User: The target is peptidylprolyl isomerase from Paramormyrops kingsleyae.

Target sequence: DTVVLQDLALGEGRGVERGDSLEVSYTGYLLQNHVFDSTHGRGKPLRLRLGAGKAVKGLEEGILGLQKGGRRLLVVPPCLGYGSQGIPNLVPANSTLIFETSIGLESTSISILHFIHLLDAFIQSILW

Starting minibinder: MIKEVTFMIKMTNYYINRAKRMIKELEENFEDEEDEKEIKQLKRELRILKRQRRILKRKLRKLLQ

Folding the sequences together gives this model.
């Protein structure tokens, strides 16, 4: 089981590496399309040192190489998320997690356009 | 497949709402020709997202039959 990722918008510069201190903005979803956590709801990004275990393993691994100004969608299997324990009253056991993530300033028009392209590909794959 | 289509509908709703918020912010803080071009682009993208959502909802209805 691995993190599946898709860049929704490309950023610039050096991508994030292990050991970097950074601020991450994200919205996390359950497969039932329920938001279980969001930095936007808390009003500020999550500040972390990558590799220190402040975020679930799948999130930390999924943002490796993400560039400032970029946006990335992550699909995190339970083993890289909250596992069989989940979080009582918030994340059921064995949940697959979806994260939309960014570090720094993002280009909003590019991100929407990239999602449109991803959605087109998805639609093509399911029509037949 | 039902789970996947349902998820994608919800993600599409998220991006529809994001586009609407961005348009509102640009209209409220409108300054120049570049803002006008961005608003037009976002409105086009919003129309595309809504069309894609209809397709997904139609597929979901077929899957649930």
């Amino acid at each position: 089981d691995t993190v599946v990722l898709q860049d929704l918008a490309l950023g610039e510069g050096r991508g994030v590496e292990r050991g970097d201190s950074l601020e991450v903005s994200y919205t996390g979803y359950l497969l039932q399309n329920h938001v279980f956590d969001s930095t936007h709801g808390r009003g500020k990004p999550l500040r972390l040192r990558l590799g220190a275990g402040k975020a679930v393993k799948g999130l930390e691994e999924g943002i490796l190489g993400l560039q400032k100004g970029g946006r990335r969608l992550l699909v995190v299997p339970p083993c890289l998320g909250y596992g069989s324990q989940g979080i009582p009253n918030l994340v059921p056991a064995n949940s697959t997690l979806i994260f939309e993530t960014s570090i720094g300033l993002e280009s909003t028009s590019i991100s929407i356009l990239h999602f449109i392209h991803l959605l087109d590909a998805f639609i093509q794959s399911i029509l037949w | 497949m039902i789970k996947e289509v349902t998820f994608m509908i919800k993600m599409t709703n998220y991006y529809i709402n994001r586009a609407k918020r961005m348009i509102k912010e640009l209209e409220e803080n409108f300054e120049d020709e570049e803002d006008e071009k961005e608003i037009k682009q976002l409105k086009r993208e919003l129309r595309i997202l809504k069309r894609q959502r209809r397709i997904l909802k139609r597929k979901l209805r077929k899957l649930l039959q």

All structures and effects here are computed, not measured in experiments.

What does Asn17Gly in the binder do?

Model: Asn17, in binder helix 1, has no steady target contact. Predicted affinity is essentially unchanged. Glycine makes no contact either, although binder Thr12 gains target Phe115 and binder Tyr15 hydrogen-bonds to the target's Ile110 backbone. The starting design remains the reference.

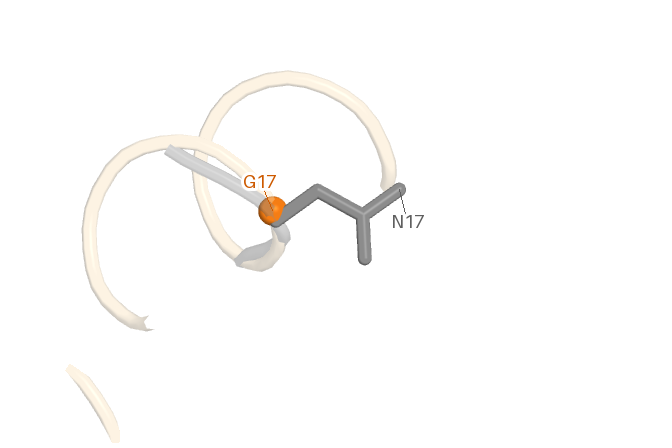
Asn17Gly is shown with the old side chain gray and the new residue orange; target residues, otherwise blue, are too distant to appear. The close-ups each come from a single predicted structure, whose polar contacts are dashed; the text counts only contacts that most of the models share.

User: And Lys3Glu?

Model: Lys3, early in helix 1, has no lasting partner on the target. The variant is predicted to bind about equally well. Glutamate also stays clear, which may explain why reversing the charge matters little.

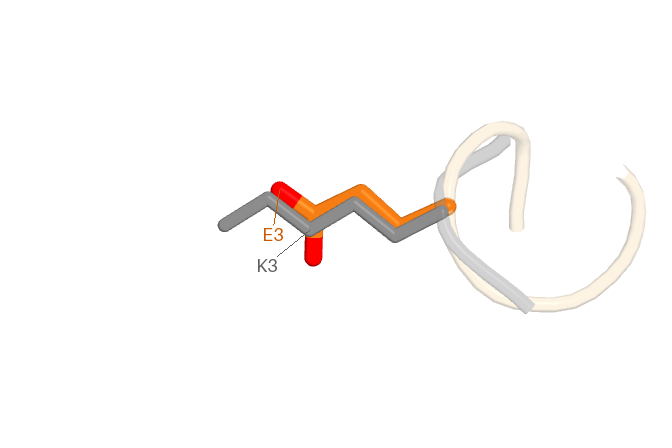
Lys3Glu, with no target residue nearby.

User: What about Tyr15His?

Model: Tyr15, in helix 1, rests against target Ile112 and Phe115. Predicted affinity holds level, so the reference stays. Histidine keeps only Phe115, while binder Arg18 picks up Ile112, perhaps compensating.

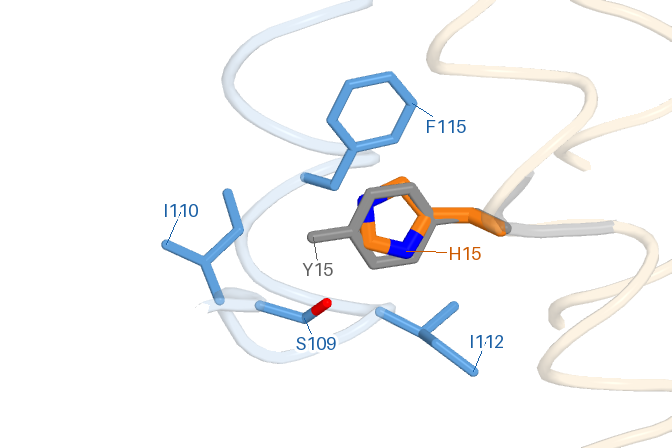
Tyr15His beside target Ile110, Ile112 and Phe115.

User: What if Lys10Ile, Tyr15His and Gln52Lys come together?

Model: In helix 1, Lys10 touches target Asn33, and Tyr15 touches Ile112 and Phe115. In helix 2, Gln52 meets target Leu119 and Ile123 and hydrogen-bonds to the Ile116 backbone. Predicted affinity increases, and this variant becomes the reference.

The binder shifts its pose. Ile10 settles against target Leu31, Val75 and Ile98, and His15 keeps Phe115 while hydrogen-bonding to target Gln6. Lys52 trades the backbone bond for a salt bridge with target Asp120. Both nonpolar packing and charge pairing plausibly help, but no single change can be credited.

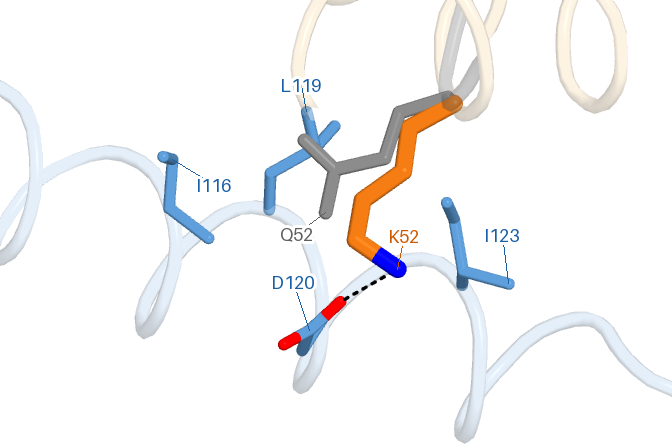
Gln52Lys among target Ile116, Leu119, Asp120 and Ile123.

User: How does Ile55Val fare?

Model: Ile55, in helix 2, contacts target Ile123. Predicted binding is much the same, and the change is not kept. Valine still reaches Ile123, so the extra methyl group seems dispensable.

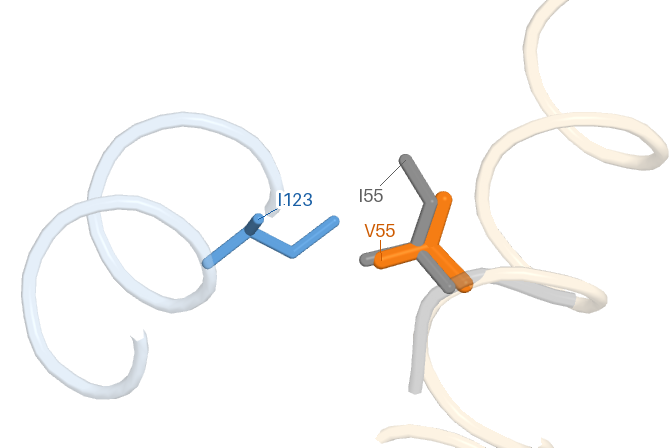
Ile55Val next to target Ile123.

User: And Met11Ile?

Model: Met11, in helix 1, lies against target Val4 and Phe115. Predicted affinity increases greatly, making this the reference. Ile11 contacts target Leu73 and Phe115, and binder Ala19 gains target Ile112. A stiffer, branched side chain may fit more snugly between the target's strand and helix.

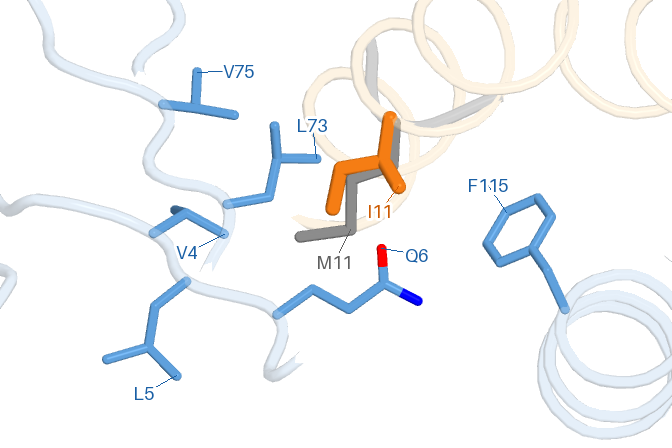
Met11Ile with target Val4, Leu73, Val75 and Phe115.

User: What does Ala19Ile do?

Model: Ala19, in helix 1, touches target Ile112. The variant is predicted to bind far worse. Isoleucine keeps that contact, but binder Arg18 loses target Ile110 and Ile112, and binder Glu45 loses target Leu113. The added bulk probably displaces its neighbours.

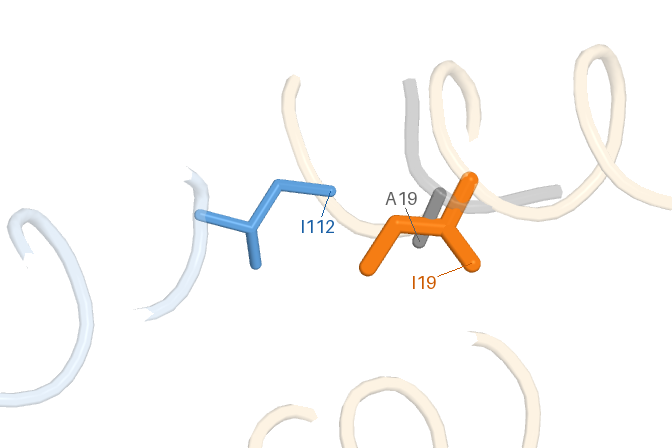
Ala19Ile beside target Ile112.

User: And Glu4Pro?

Model: Glu4, near the start of helix 1, leans on target Phe122. Predicted affinity increases, and the change joins the reference. Proline keeps that contact, while binder Arg21 loses a hydrogen bond to target Asn33. Proline is often tolerated in a helix's first turn, and its nonpolar ring may suit phenylalanine better than glutamate does.

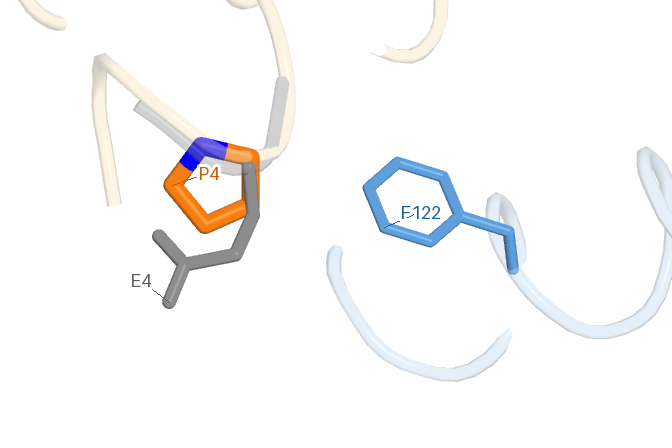
Glu4Pro against target Phe122.

User: What about Ile10Tyr, Tyr14Arg and Ala19Glu together?

Model: All lie in helix 1. Ile10 contacts target Leu31, Val75 and Ile98; Tyr14 touches target Leu73 and hydrogen-bonds to Glu100; Ala19 meets target Ile112. Predicted affinity decreases sharply. The variant cannot be placed reliably, so its contacts are unknown. Bulk and charge facing nonpolar surfaces may be responsible, but the changes cannot be separated.

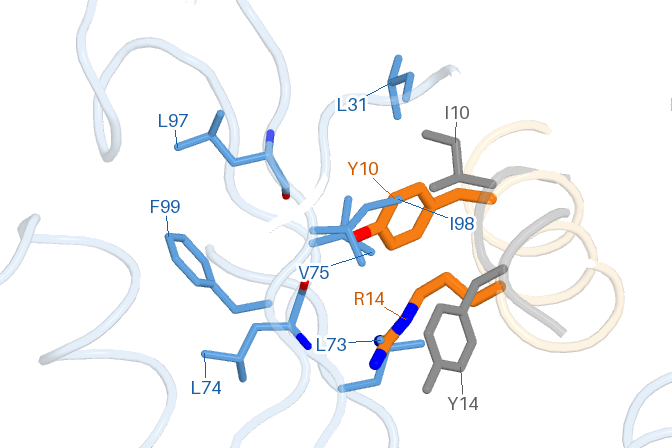
Tyr14Arg and Ile10Tyr, overlaid on the reference pose, near target Leu31, Leu73, Val75 and Ile98.

User: What does Asn17Gly do in this reference?

Model: Binder Asn17 now touches target Asn33. The variant is predicted to bind better and becomes the reference. Glycine only grazes Asn33, but binder Asn13 gains a backbone hydrogen bond to it, and binder Tyr14 and Arg21 reach target Tyr29. Removing the side chain may let the helix sit closer, which would have offered little when this position was out of contact.

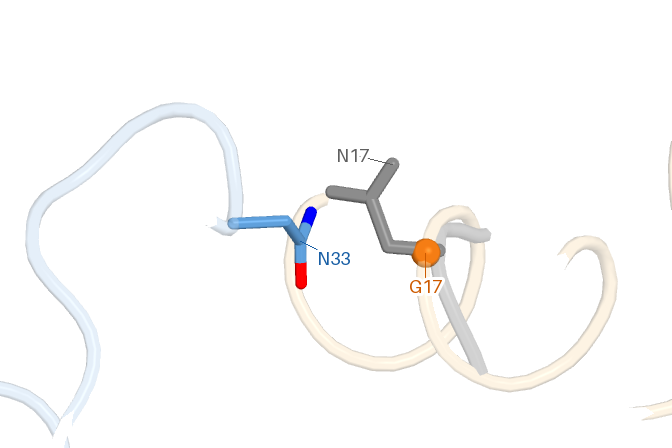
Asn17Gly beside target Asn33.

User: And Phe30Leu?

Model: Phe30, in the binder's connecting loop, makes no steady target contact. There is a large decrease in predicted affinity. Leucine makes none either, yet binder Met1 loses target Ile126, and binder Pro4 and Val5 lose Phe122, despite gains elsewhere. Local contacts do not explain this; phenylalanine may support the binder's fold.

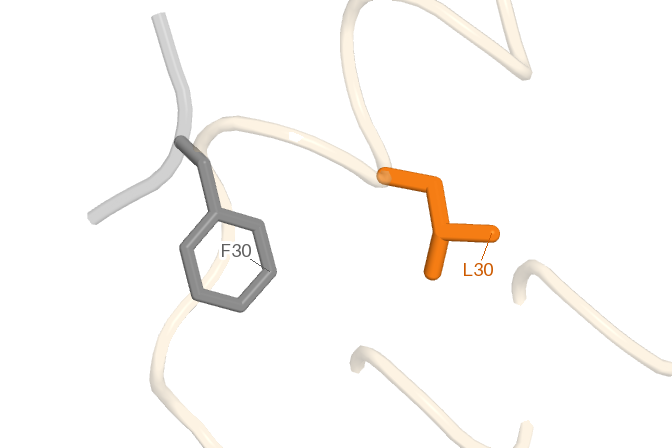
Phe30Leu, with no target residue close enough to draw.

User: How about Glu36Ile?

Model: Glu36, in helix 2, does not engage the target. Predicted affinity barely moves, leaving the reference in place. Isoleucine also finds no partner, and a new salt bridge from binder Lys3 to target Asp1 brings no evident benefit.

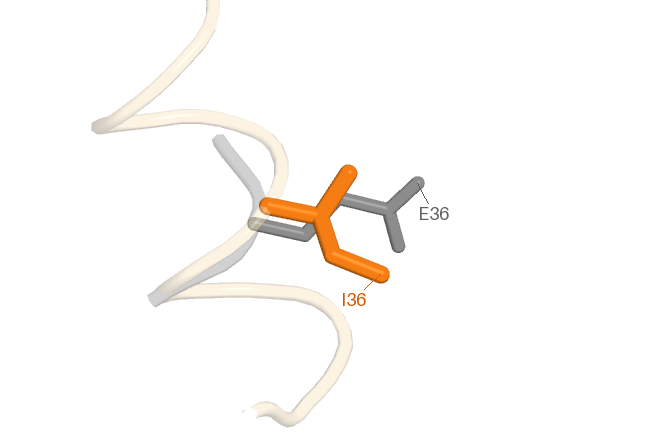
Glu36Ile, with no target residue in range.

User: And Lys3Glu on this reference?

Model: Binder Lys3 still lacks a steady partner. Again, predicted binding is about the same. Glutamate stays off the target, binder Tyr14 picks up target Leu8, and the change is left out.

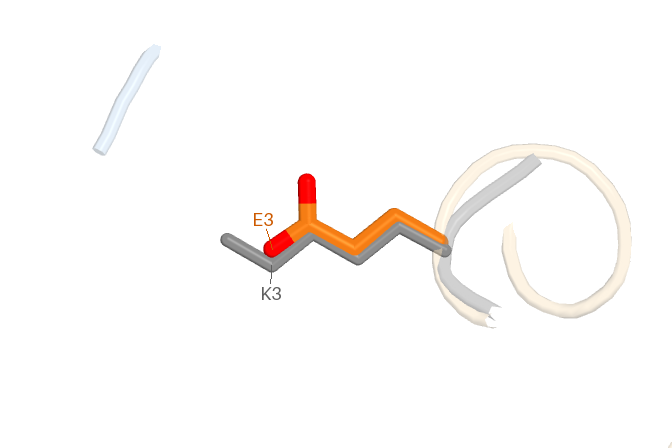
Lys3Glu, without neighbouring target residues.

User: What happens with Ile11Leu, Glu45Arg and Leu56Met?

Model: Binder Ile11 contacts target Leu73 and Phe115. In helix 2, Glu45 lies along target Ile112, Leu113 and Ile116, and Leu56 meets Phe122 and Ile123. Predicted affinity decreases. Leu11 loses Leu73, Arg45 keeps the same partners, and Met56 adds target Leu119, while binder Ile55 loses Ile123. The lost packing may outweigh the gains, though no change is isolated.

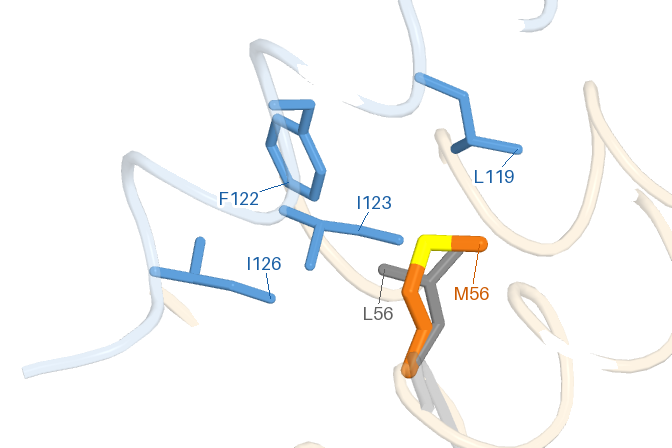
Leu56Met among target Leu119, Phe122, Ile123 and Ile126.

User: And Glu45Asp, Leu49Phe and Ile55Leu?

Model: Along helix 2, Glu45 touches target Ile112, Leu113 and Ile116; Leu49 touches Ile112, Phe115 and Ile116; and Ile55 touches Ile123. This variant is predicted to bind much worse. Phe49 and Leu55 retain those partners, but Asp45 hardly reaches the target, and binder Arg18 loses its hydrogen bond and target Ile112. Either shortening at 45 or crowding at 49 could contribute.

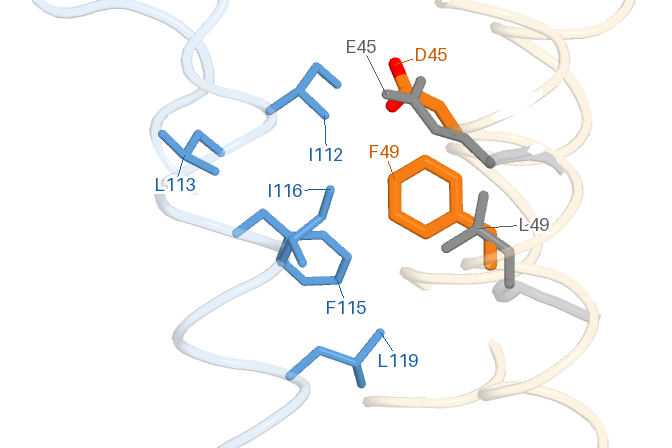
Leu49Phe and Glu45Asp near target Ile112, Leu113, Phe115 and Ile116.

User: What about Glu45Gly alone?

Model: Binder Glu45 spans target Ile112, Leu113 and Ile116. Predicted affinity decreases steeply. Glycine just brushes Ile116, binder Arg18 moves to target Thr108 and Ser111, and binder Ala19 loses Ile112. Glutamate's methylene groups probably supply useful packing, and glycine may also loosen the helix.

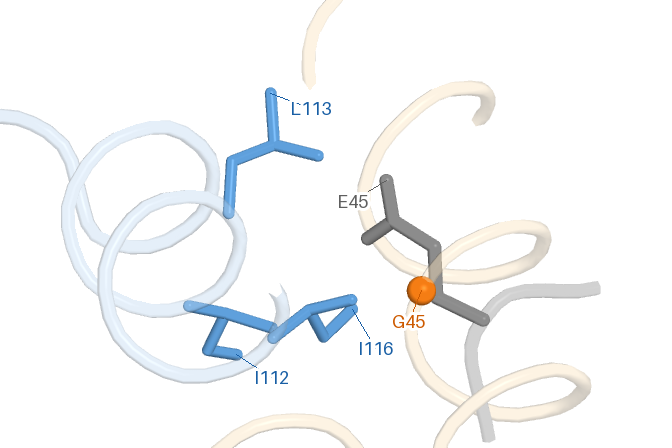
Glu45Gly facing target Ile112, Leu113 and Ile116.

User: And Arg18His?

Model: Arg18, in helix 1, hydrogen-bonds to the target's Ile110 backbone and rests on Ile112. The variant is predicted to bind far worse. Histidine keeps Ile112 but loses the bond, and binder Ala19 and Met22 lose Ile112. It likely lacks arginine's reach.

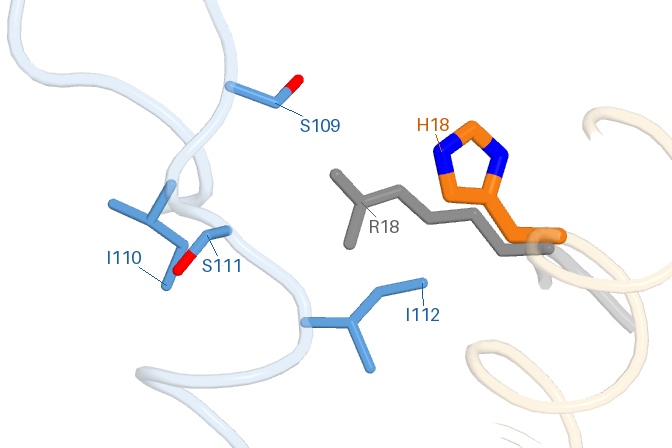
Arg18His beside target Ser109, Ile110, Ser111 and Ile112.

User: How does Ile10Val fare?

Model: Binder Ile10 sits against target Leu31, Val75 and Ile98. Predicted affinity decreases. Valine has the same partners, so contacts alone give no explanation; it may fill the space less completely.

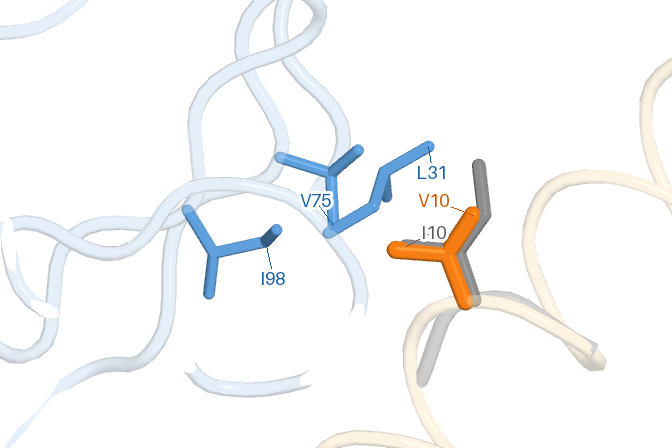
Ile10Val with target Leu31, Val75 and Ile98.

User: And His15Tyr?

Model: Binder His15 hydrogen-bonds to target Gln6 and touches Phe115. Predicted affinity decreases greatly. Tyrosine contacts target Ile112 and Phe115 but loses Gln6, while binder Arg18, Ala19 and Met22 all lose Ile112. Since the two residues were interchangeable in the starting design, the preference for histidine probably depends on the shifted pose.

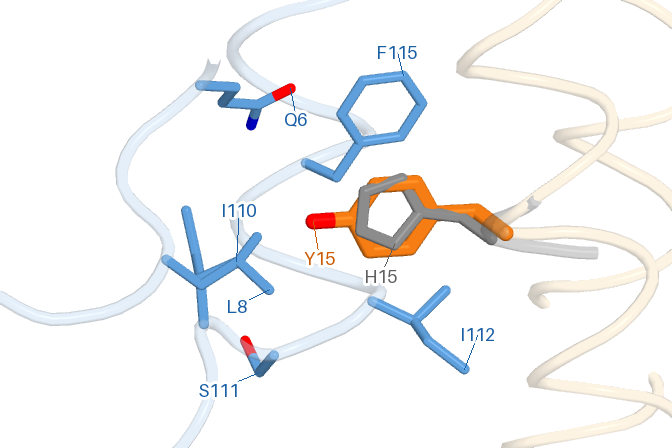
His15Tyr near target Gln6, Ile112 and Phe115.

User: Which design is best overall, and what does this target want?

Model: The best carries Glu4Pro, Lys10Ile, Met11Ile, Tyr15His, Asn17Gly and Gln52Lys. It is predicted to bind far better than the start, with a confidently modelled interface.

Final sequence: MIKPVTFMIIITNYHIGRAKRMIKELEENFEDEEDEKEIKQLKRELRILKRKRRILKRKLRKLLQ

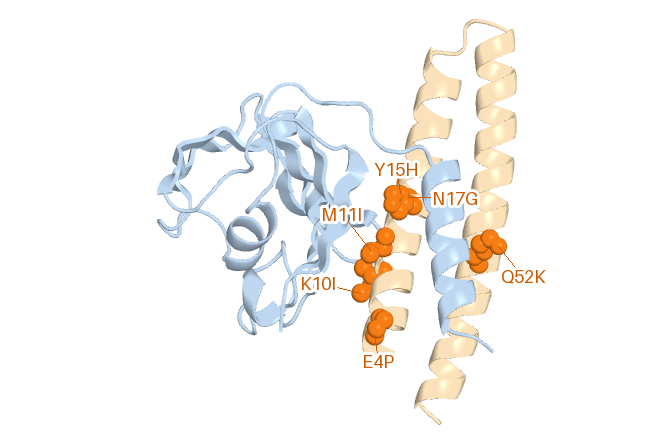
The final complex, with the target pale blue, the binder pale orange and changed side chains as orange spheres.

The predictions favor nonpolar packing across both the target's strands and its helix from Ile112 to Ile126. On binder helix 1, that means isoleucine at 10 against target Leu31, Val75 and Ile98, isoleucine at 11 between Leu73 and Phe115, and proline at 4 against Phe122. On helix 2, a long side chain at 45 appears useful, while aliphatic residues at 49, 55 and 56 line the target helix.

Around this core, the favored design has polar links from binder Tyr14, His15, Arg18 and Lys52 to target Glu100, Gln6, the Ile110 backbone and Asp120, respectively, and small residues at 17 and 19. The predictions argue against shortening binder positions 10, 18 or 45, enlarging 15 or 19, or replacing Phe30 with leucine, even though it lies outside the interface.